Design review of a minibinder against a Bacteroidota OmpH family protein

The target is an OmpH family outer membrane protein from Bacteroidota.

Target sequence: MKHLKNLILAVICVFLSSLSAHAQSKVAHINTQELVESMPEMMSAKSELEKLAKTYETDIQAMATELQSKIKQYDAESSTKTDEENGKRLQEVQSMEQSIRQYQAQAQQDLQKKEIELLRPITEKAKDAILKVGNGQGFDYVLDSSQGQGVIMANGKDLLADVKSELGF

Starting minibinder sequence: QKLAAKKLRLIQMKKKLQMLEAKLEMMKKNGGSPYKIFMVERQMRDLQEEMEELMEEIAEEER

Here is the predicted structure of the unmutated complex.
């Protein structure tokens, strides 16, 4: 009777121990900024944005060169023109500068819009790969360990290498 | 190293802005060409924008 009682108690303790182990959540982390920055599609997006930015830079430089040439010409001619004619010419170069500034503002808007359009499918692809890897490895949570996302310390499983492998790079 | 170089560059830009401000004031007092005054004012605006961008870069790197 004493030995049976001790055996039953030992089985209950082992059983209770295994119940505790199943109560723990399985948590991984990944630096999503590092993931996205390493994706080949991100390199293509950056190249496309650089090309568009260079086109705008070239256009703005041409406009600035024309403006500078006109200012130089009008200054050189100013002593042979009336105050009224010089006043109209000053208004012309001021209007040219305003057109340059408007084009610069439009270029900035277009670059920002293009960046968003290029990044959206990249971030969606990254998210889908993170979900696939995290679910496939049985994690309950995958935390974003990128700076500023509310994770101060991340010592658990890092999924970055596995997600890169899933994406083929 | 790069942060120190940026801070030095900002100091040099501030000195250049002060020189342009003094030049502009003298040109306005002496009745300088309105076209040359416009050029100096444009140079000052461009420099101020570059300084603002550099200050933002410095602040970001010090975080």
């Amino acid at each position: 009777m004493k030995h049976l009682k001790n055996l039953i108690l030992a089985v209950i303790c082992v059983f209770l121990s295994s119940l505790s182990a199943h109560a723990q959540s399985k948590v991984a982390h990944i630096n999503t900024q590092e993931l996205v920055e390493s994706m080949p599609e991100m390199m293509s997006a950056k190249s496309e944005l650089e090309k568009l930015a260079k086109t705008y830079e070239t256009d703005i430089q041409a406009m600035a060169t024309e403006l500078q040439s006109k200012i130089k010409q009008y200054d050189a001619e100013s002593s042979t023109k009336t105050d009224e004619e010089n006043g109209k010419r000053l208004q012309e170069v001021q209007s040219m500068e305003q057109s340059i500034r408007q084009y610069q503002a439009q270029a900035q808007q277009d670059l920002q819009k293009k960046e968003i359009e290029l990044l959206r499918p990249i971030t969606e692809k990254a998210k889908d790969a993170i979900l696939k890897v995290g679910n496939g490895q049985g994690f309950d949570y995958v935390l974003d360990s990128s700076q500023g996302q509310g994770v101060i310390m991340a010592n658990g499983k890092d999924l970055l290498a596995d997600v890169k492998s899933e994406l083929g790079f | 190293q790069k942060l120190a170089a940026k801070k030095l560059r900002l100091i040099q830009m501030k000195k250049k802005l002060q020189m342009l401000e003094a030049k502009l004031e003298m040109m306005k007092k002496n009745g300088g060409s309105p076209y040359k005054i416009f050029m100096v004012e444009r140079q000052m605006r461009d420099l101020q924008e570059e300084m603002e961008e550099l200050m933002e870069e410095i602040a970001e790197e010090e975080r």

All structures and effects on binding described here are computed predictions rather than measurements.

The first design is F38L/E49D, and its predicted binding outlook is negative. In the starting binder, F38 on the second helix rests against target I71, V93, Q94 and E97, while E49, further along, forms a salt bridge with target R101. Both mutations shorten a side chain, and the variant cannot be placed reliably on the target. Either change could be responsible.

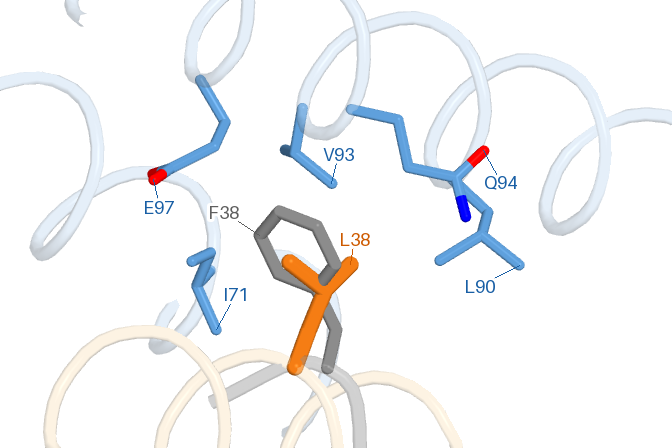
F38L, with the old side chain in gray, the new one in orange, and target I71, L90, V93, Q94 and E97 in blue. Dashes in these pictures mark polar contacts in a single prediction; only those that persist from model to model count as bonds in the text.

For the F38H design, modelled binding to the target deteriorates. Histidine keeps a ring but is smaller and more polar than phenylalanine, and no dependable bound structure emerges. The hydrophobic surface of target I71 and V93 probably prefers a less polar partner.

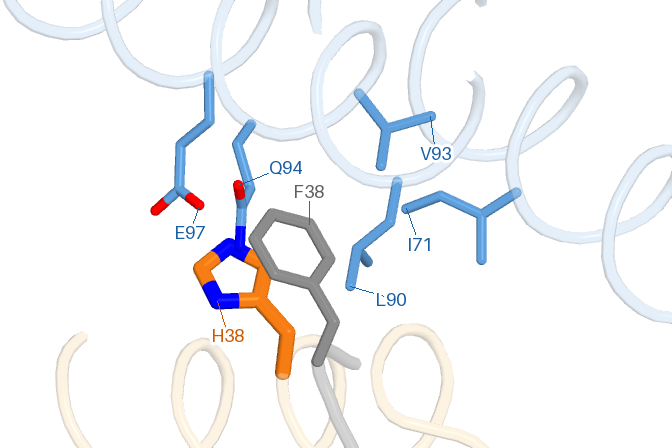
F38H laid onto the earlier design's pose, near target I71, V93 and E97.

The interface after F38K is predicted to be less stable. Lysine could in principle pair with target E97, but the binder's position becomes uncertain. A flexible, charged chain seems a poor substitute for a broad ring here.

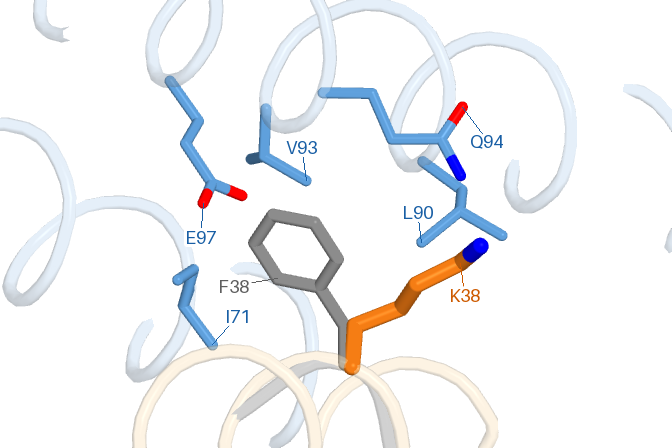
F38K laid onto the earlier design's pose, near target I71, V93 and E97.

With Y35V, the computed strength of binding shrinks. Binder Y35, near the start of the second helix, lies against target Y74, D75, S78, N86, R89 and L90 and hydrogen bonds to N86, including its backbone. Valine is likely too short to span this patch, and the variant has no clear binding mode.

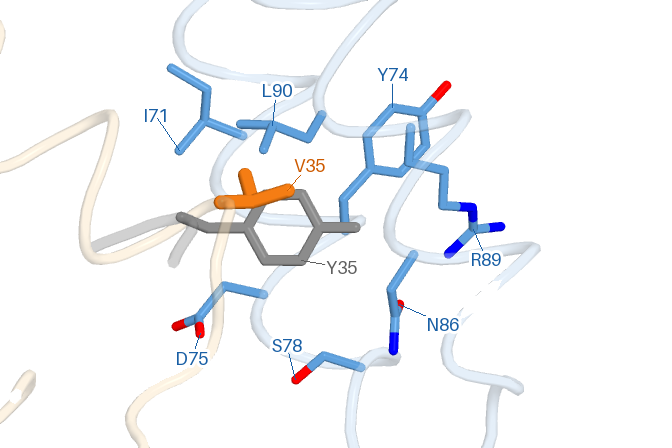
Y35V among target Y74, D75, S78, N86, R89 and L90.

Y35F greatly improves predicted binding. Phenylalanine touches the same target residues as tyrosine, while the hydrogen bonds to N86 disappear, as does a salt bridge from binder K36 to target D75. The contacts alone do not explain the gain, though the hydroxyl may cost more to bury than its bonds repay. This design replaces the starting binder as the parent sequence.

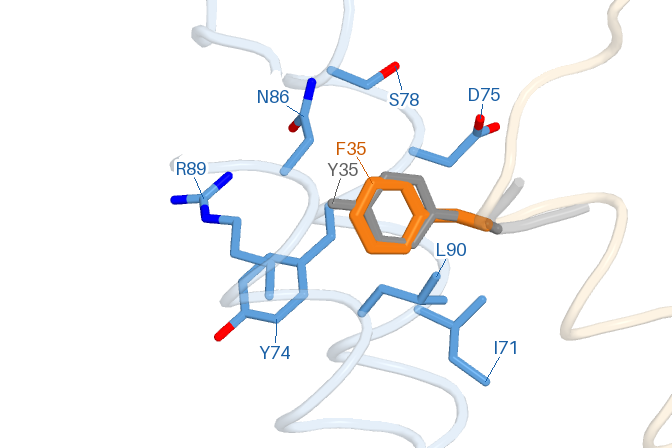
Y35F beside target Y74, D75, N86, R89 and L90.

The predicted binding outlook for R42M is positive. Arginine at this position in the second helix leans on target L67 and E97 without making a salt bridge, and methionine keeps both contacts. An uncharged, hydrophobic chain plausibly suits L67 better. R42M joins Y35F in the parent sequence.

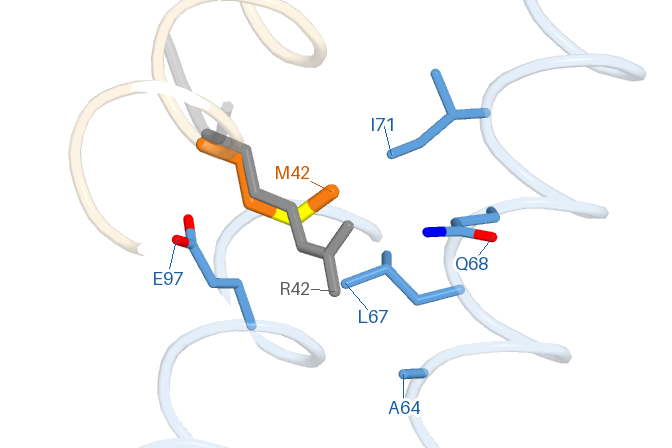
R42M with target A64, L67, Q68, I71 and E97.

For the F35L design, modelled binding deteriorates sharply. The ring that covered the target patch around Y74, R89 and L90 is gone, and the complex is no longer well defined. Since leucine is also hydrophobic, the size and flat shape of the ring appear to matter.

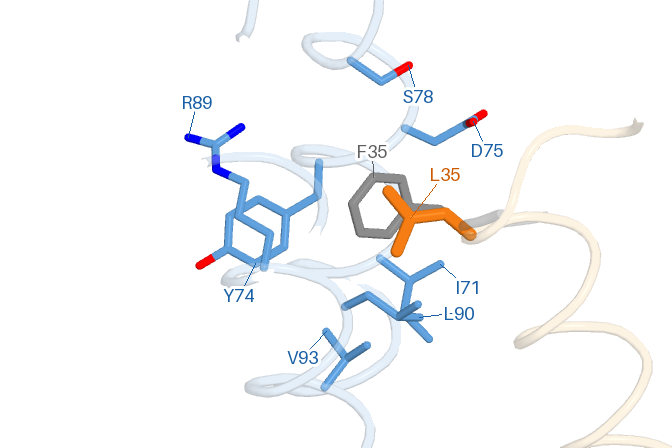
F35L near target Y74, D75, R89 and L90.

After F35Y/F38L/D46N, the interface is expected to be less stable. Binder Y35 regains the hydrogen bonds to target N86. L38 keeps target L90, V93 and Q94 but misses I71 and E97, which F38 reached. Further along the helix, N46 only grazes target R101, where D46 made a salt bridge, and binder K36 loses contact with target D75. Reversing Y35F may account for some of the decline, but the mutations cannot be separated.

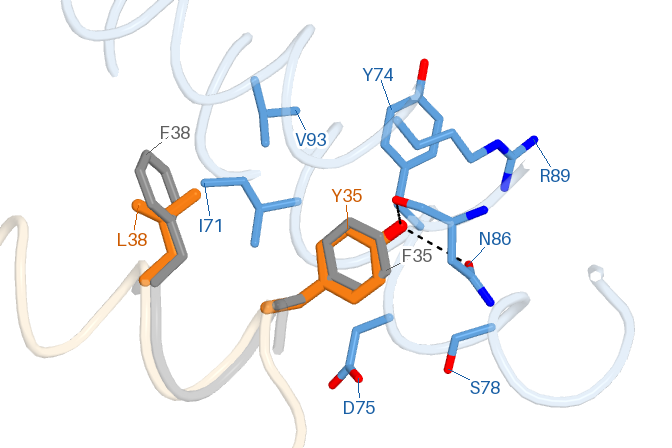
F35Y and F38L with target I71, Y74, N86, R89 and V93.

With M42D, the computed strength of binding shrinks greatly. Aspartate gains a salt bridge to target R101, but gives up methionine's contact with L67 and brings its negative charge near E97. Binder M39 also comes away from target I71. Repulsion and lost hydrophobic contact probably outweigh the new ion pair.

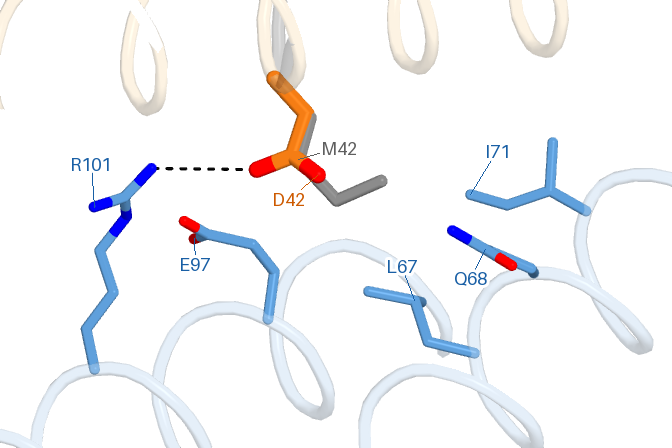
M42D with target L67, I71, E97 and R101.

F35Y/F38Y weakens predicted binding. Binder Y35 again hydrogen bonds to target N86. Y38 stays against target I71, V93 and Q94, loses L90, and now meets E97 through a hydrogen bond. Tyrosine has already fared worse than phenylalanine at position 35, so the result says little about Y38 itself.

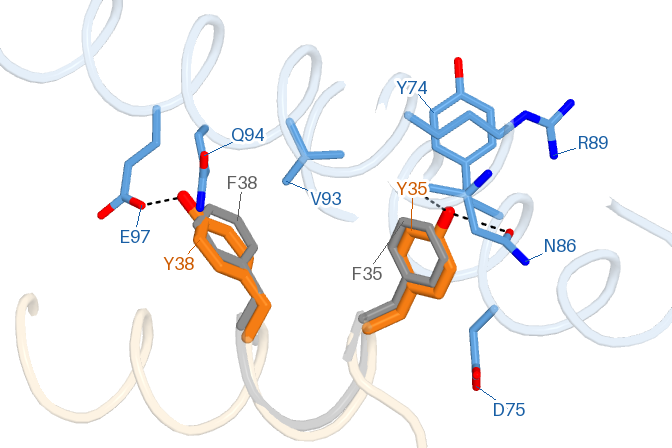
F35Y and F38Y with target Y74, N86, V93, Q94 and E97.

The predicted binding outlook for F35A/F38Y is strongly negative, and the binder finds no convincing placement. Alanine leaves only a methyl group where a ring covered target Y74 and L90. The previous design also carries Y38 and stays in place, which points to the missing ring at position 35.

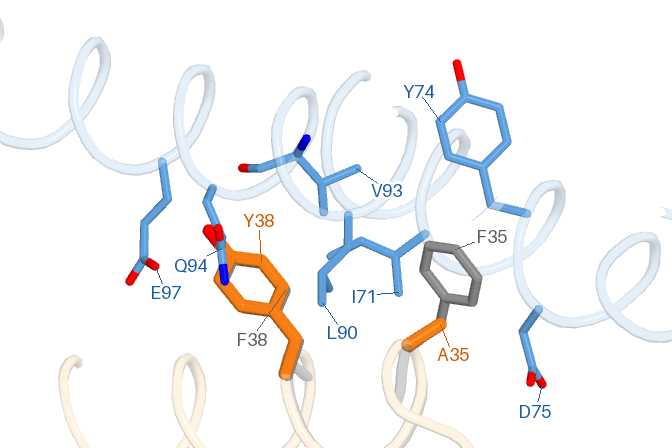
F35A and F38Y laid onto the earlier design's pose, near target I71, Y74, L90 and E97.

For the S33M/F38E/R45K design, modelled binding deteriorates severely, and the bound arrangement is unresolved. In the parent sequence, S33 in the loop between the helices hydrogen bonds to target D75, and R45 forms a salt bridge with target E97 despite the positive R101 nearby. Methionine lacks serine's hydroxyl, lysine offers fewer hydrogen bonds than arginine, and glutamate replaces a ring with negative charge beside E97. Any of these could contribute.

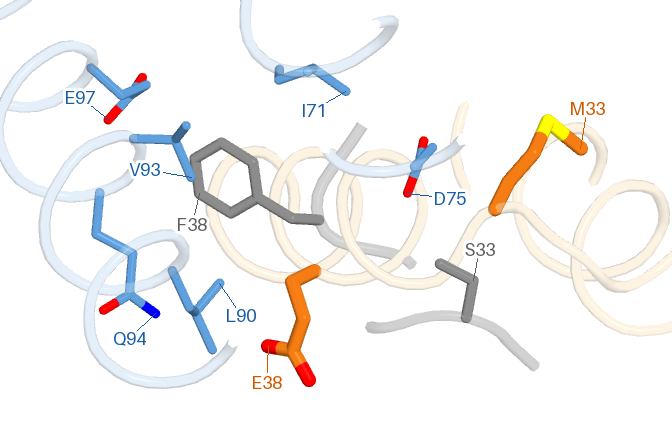
F38E and S33M with target I71, D75, V93 and E97.

The interface after F38Y/M42F/E52A is predicted to be more stable. Binder Y38 retains target I71, L90, V93 and Q94 and hydrogen bonds to E97. F42 keeps methionine's contacts with target L67 and E97 and adds A64 and Q68, while binder M39 picks up target K72. Position 52 makes no lasting contact before or after. Broader coverage of the target's helices is a plausible explanation, though no mutation is isolated. All three enter the parent sequence.

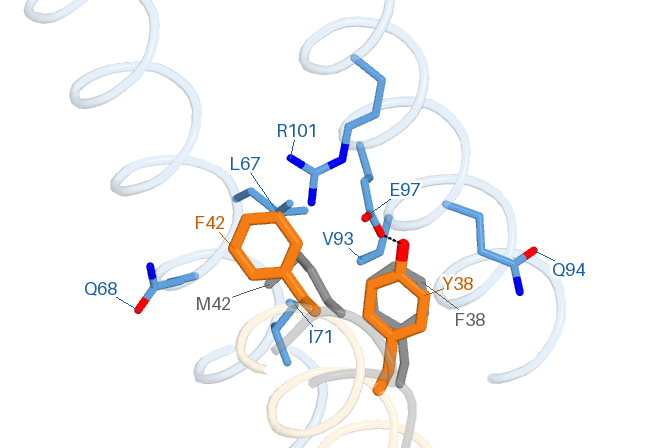
F38Y and M42F with target L67, Q68, I71, V93 and E97.

With M27L/D46F, the computed strength of binding grows. Position 46 trades its salt bridge with target R101 for contact with I60, Q61 and A64, extending the binder's row of rings. Hydrogen bonds also appear from binder Q43, E49 and E50 to target Q68, Q104 and Q61, respectively. Position 27, in the first helix, has no consistent target contact as either residue. F46 is therefore the likelier cause, but an indirect effect of L27 is possible. The parent sequence takes both mutations.

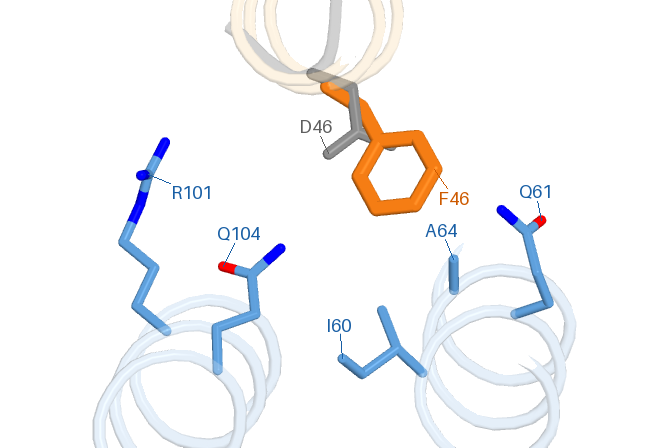
D46F with target I60, Q61, A64, R101 and Q104.

E50K has essentially no effect on predicted binding. Lysine loses the glutamate's hydrogen bond to target Q61 and finds no regular partner, and binder F46 also stops touching Q61. These contacts at the edge of the interface seem to contribute little. The parent sequence keeps E50.

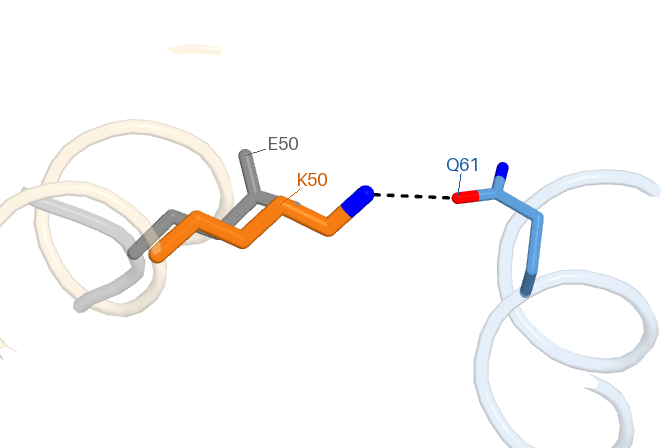
E50K near target Q61.

The predicted binding outlook for F42N/R45Y/F46I is very poor. In the parent sequence, F42 lies against target A64, L67, Q68, E97 and I100, F46 covers I60, Q61 and A64, and R45 pairs with E97. The design replaces both rings with smaller side chains and removes that charge, leaving no trustworthy model of the complex. The share of each mutation is unknown.

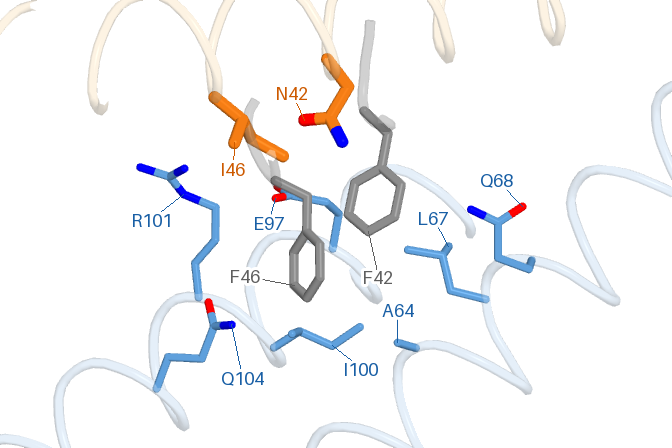
F42N and F46I with target A64, L67, Q68, E97 and I100.

For the M39G/V40A design, modelled binding persists about unchanged. Binder M39 touches target Q68, I71 and K72, whereas glycine only brushes I71, and binder Q43 loses its hydrogen bond to Q68. Position 40 has no persistent target contact either way. The neighboring rings presumably hold the interface without this flank. The parent sequence stays as it is.

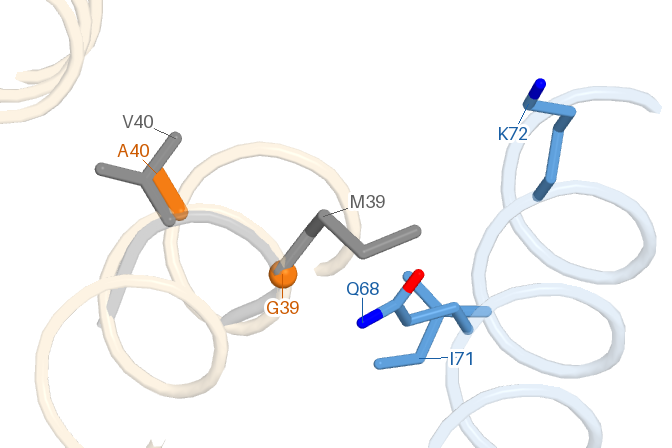
M39G and V40A with target Q68, I71 and K72.

After F35V/F42Y/Q43S, the interface is expected to be much less stable, and the binder's placement is unreliable. The design removes the ring beside target Y74 and L90, adds a hydroxyl to the ring near L67, and shortens the side chain that bonded to Q68. Valine at position 35 was already unfavorable alone and may explain the result, so Y42 and S43 cannot be judged.

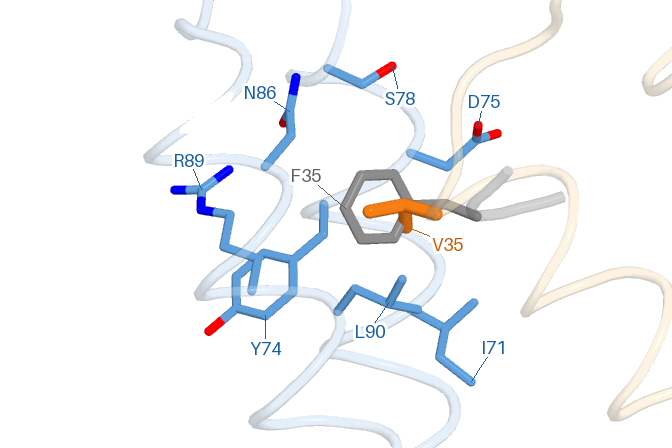
F35V among target Y74, D75, S78, N86, R89 and L90.

The best design overall carries M27L/Y35F/F38Y/R42F/D46F/E52A relative to the start. It is predicted to bind far better than the starting binder, with a confidently modelled interface.

Final sequence: QKLAAKKLRLIQMKKKLQMLEAKLEMLKKNGGSPFKIYMVEFQMRFLQEEMAELMEEIAEEER

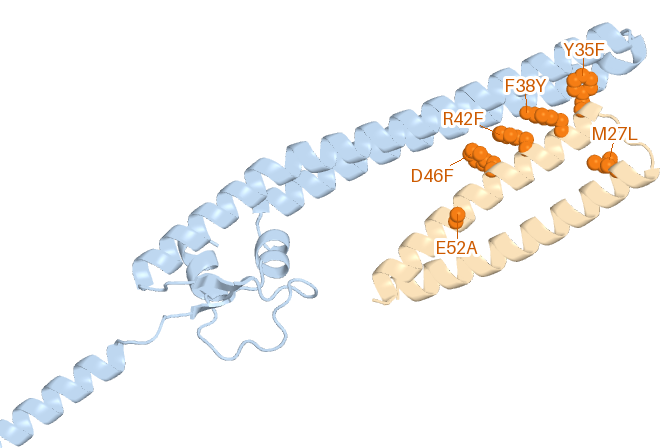
The whole final complex, with the target in pale blue, the binder in pale orange, and side chains that differ from the start as orange spheres.

For this target, the predictions favor a row of aromatic side chains at binder positions 35, 38, 42 and 46, laid along its helices. The evidence is clearest at 35, where phenylalanine beside target Y74, R89 and L90 does much better than tyrosine, and every design with leucine, valine or alanine does poorly. Position 38 favors phenylalanine or tyrosine over target I71 and V93. Histidine and lysine are disfavored there, as are the combinations containing leucine or glutamate. Position 42 favors a hydrophobic side chain against target L67, with methionine better than arginine and aspartate especially poor. Phenylalanine at 42, and at 46 against target I60 and A64, is supported only in combination with other mutations.

Around this row, the final model has binder S33 and K36 bonding to target D75, R45 pairing with target E97, and E49 with target R101. These are reasonable to keep, although none is tested alone. Binder positions 39, 40 and 50 appear tolerant of change. Overall, the predictions favor preserving ring coverage, keeping negative charge away from target E97, and not giving up hydrophobic contact merely to gain a hydrogen bond or salt bridge.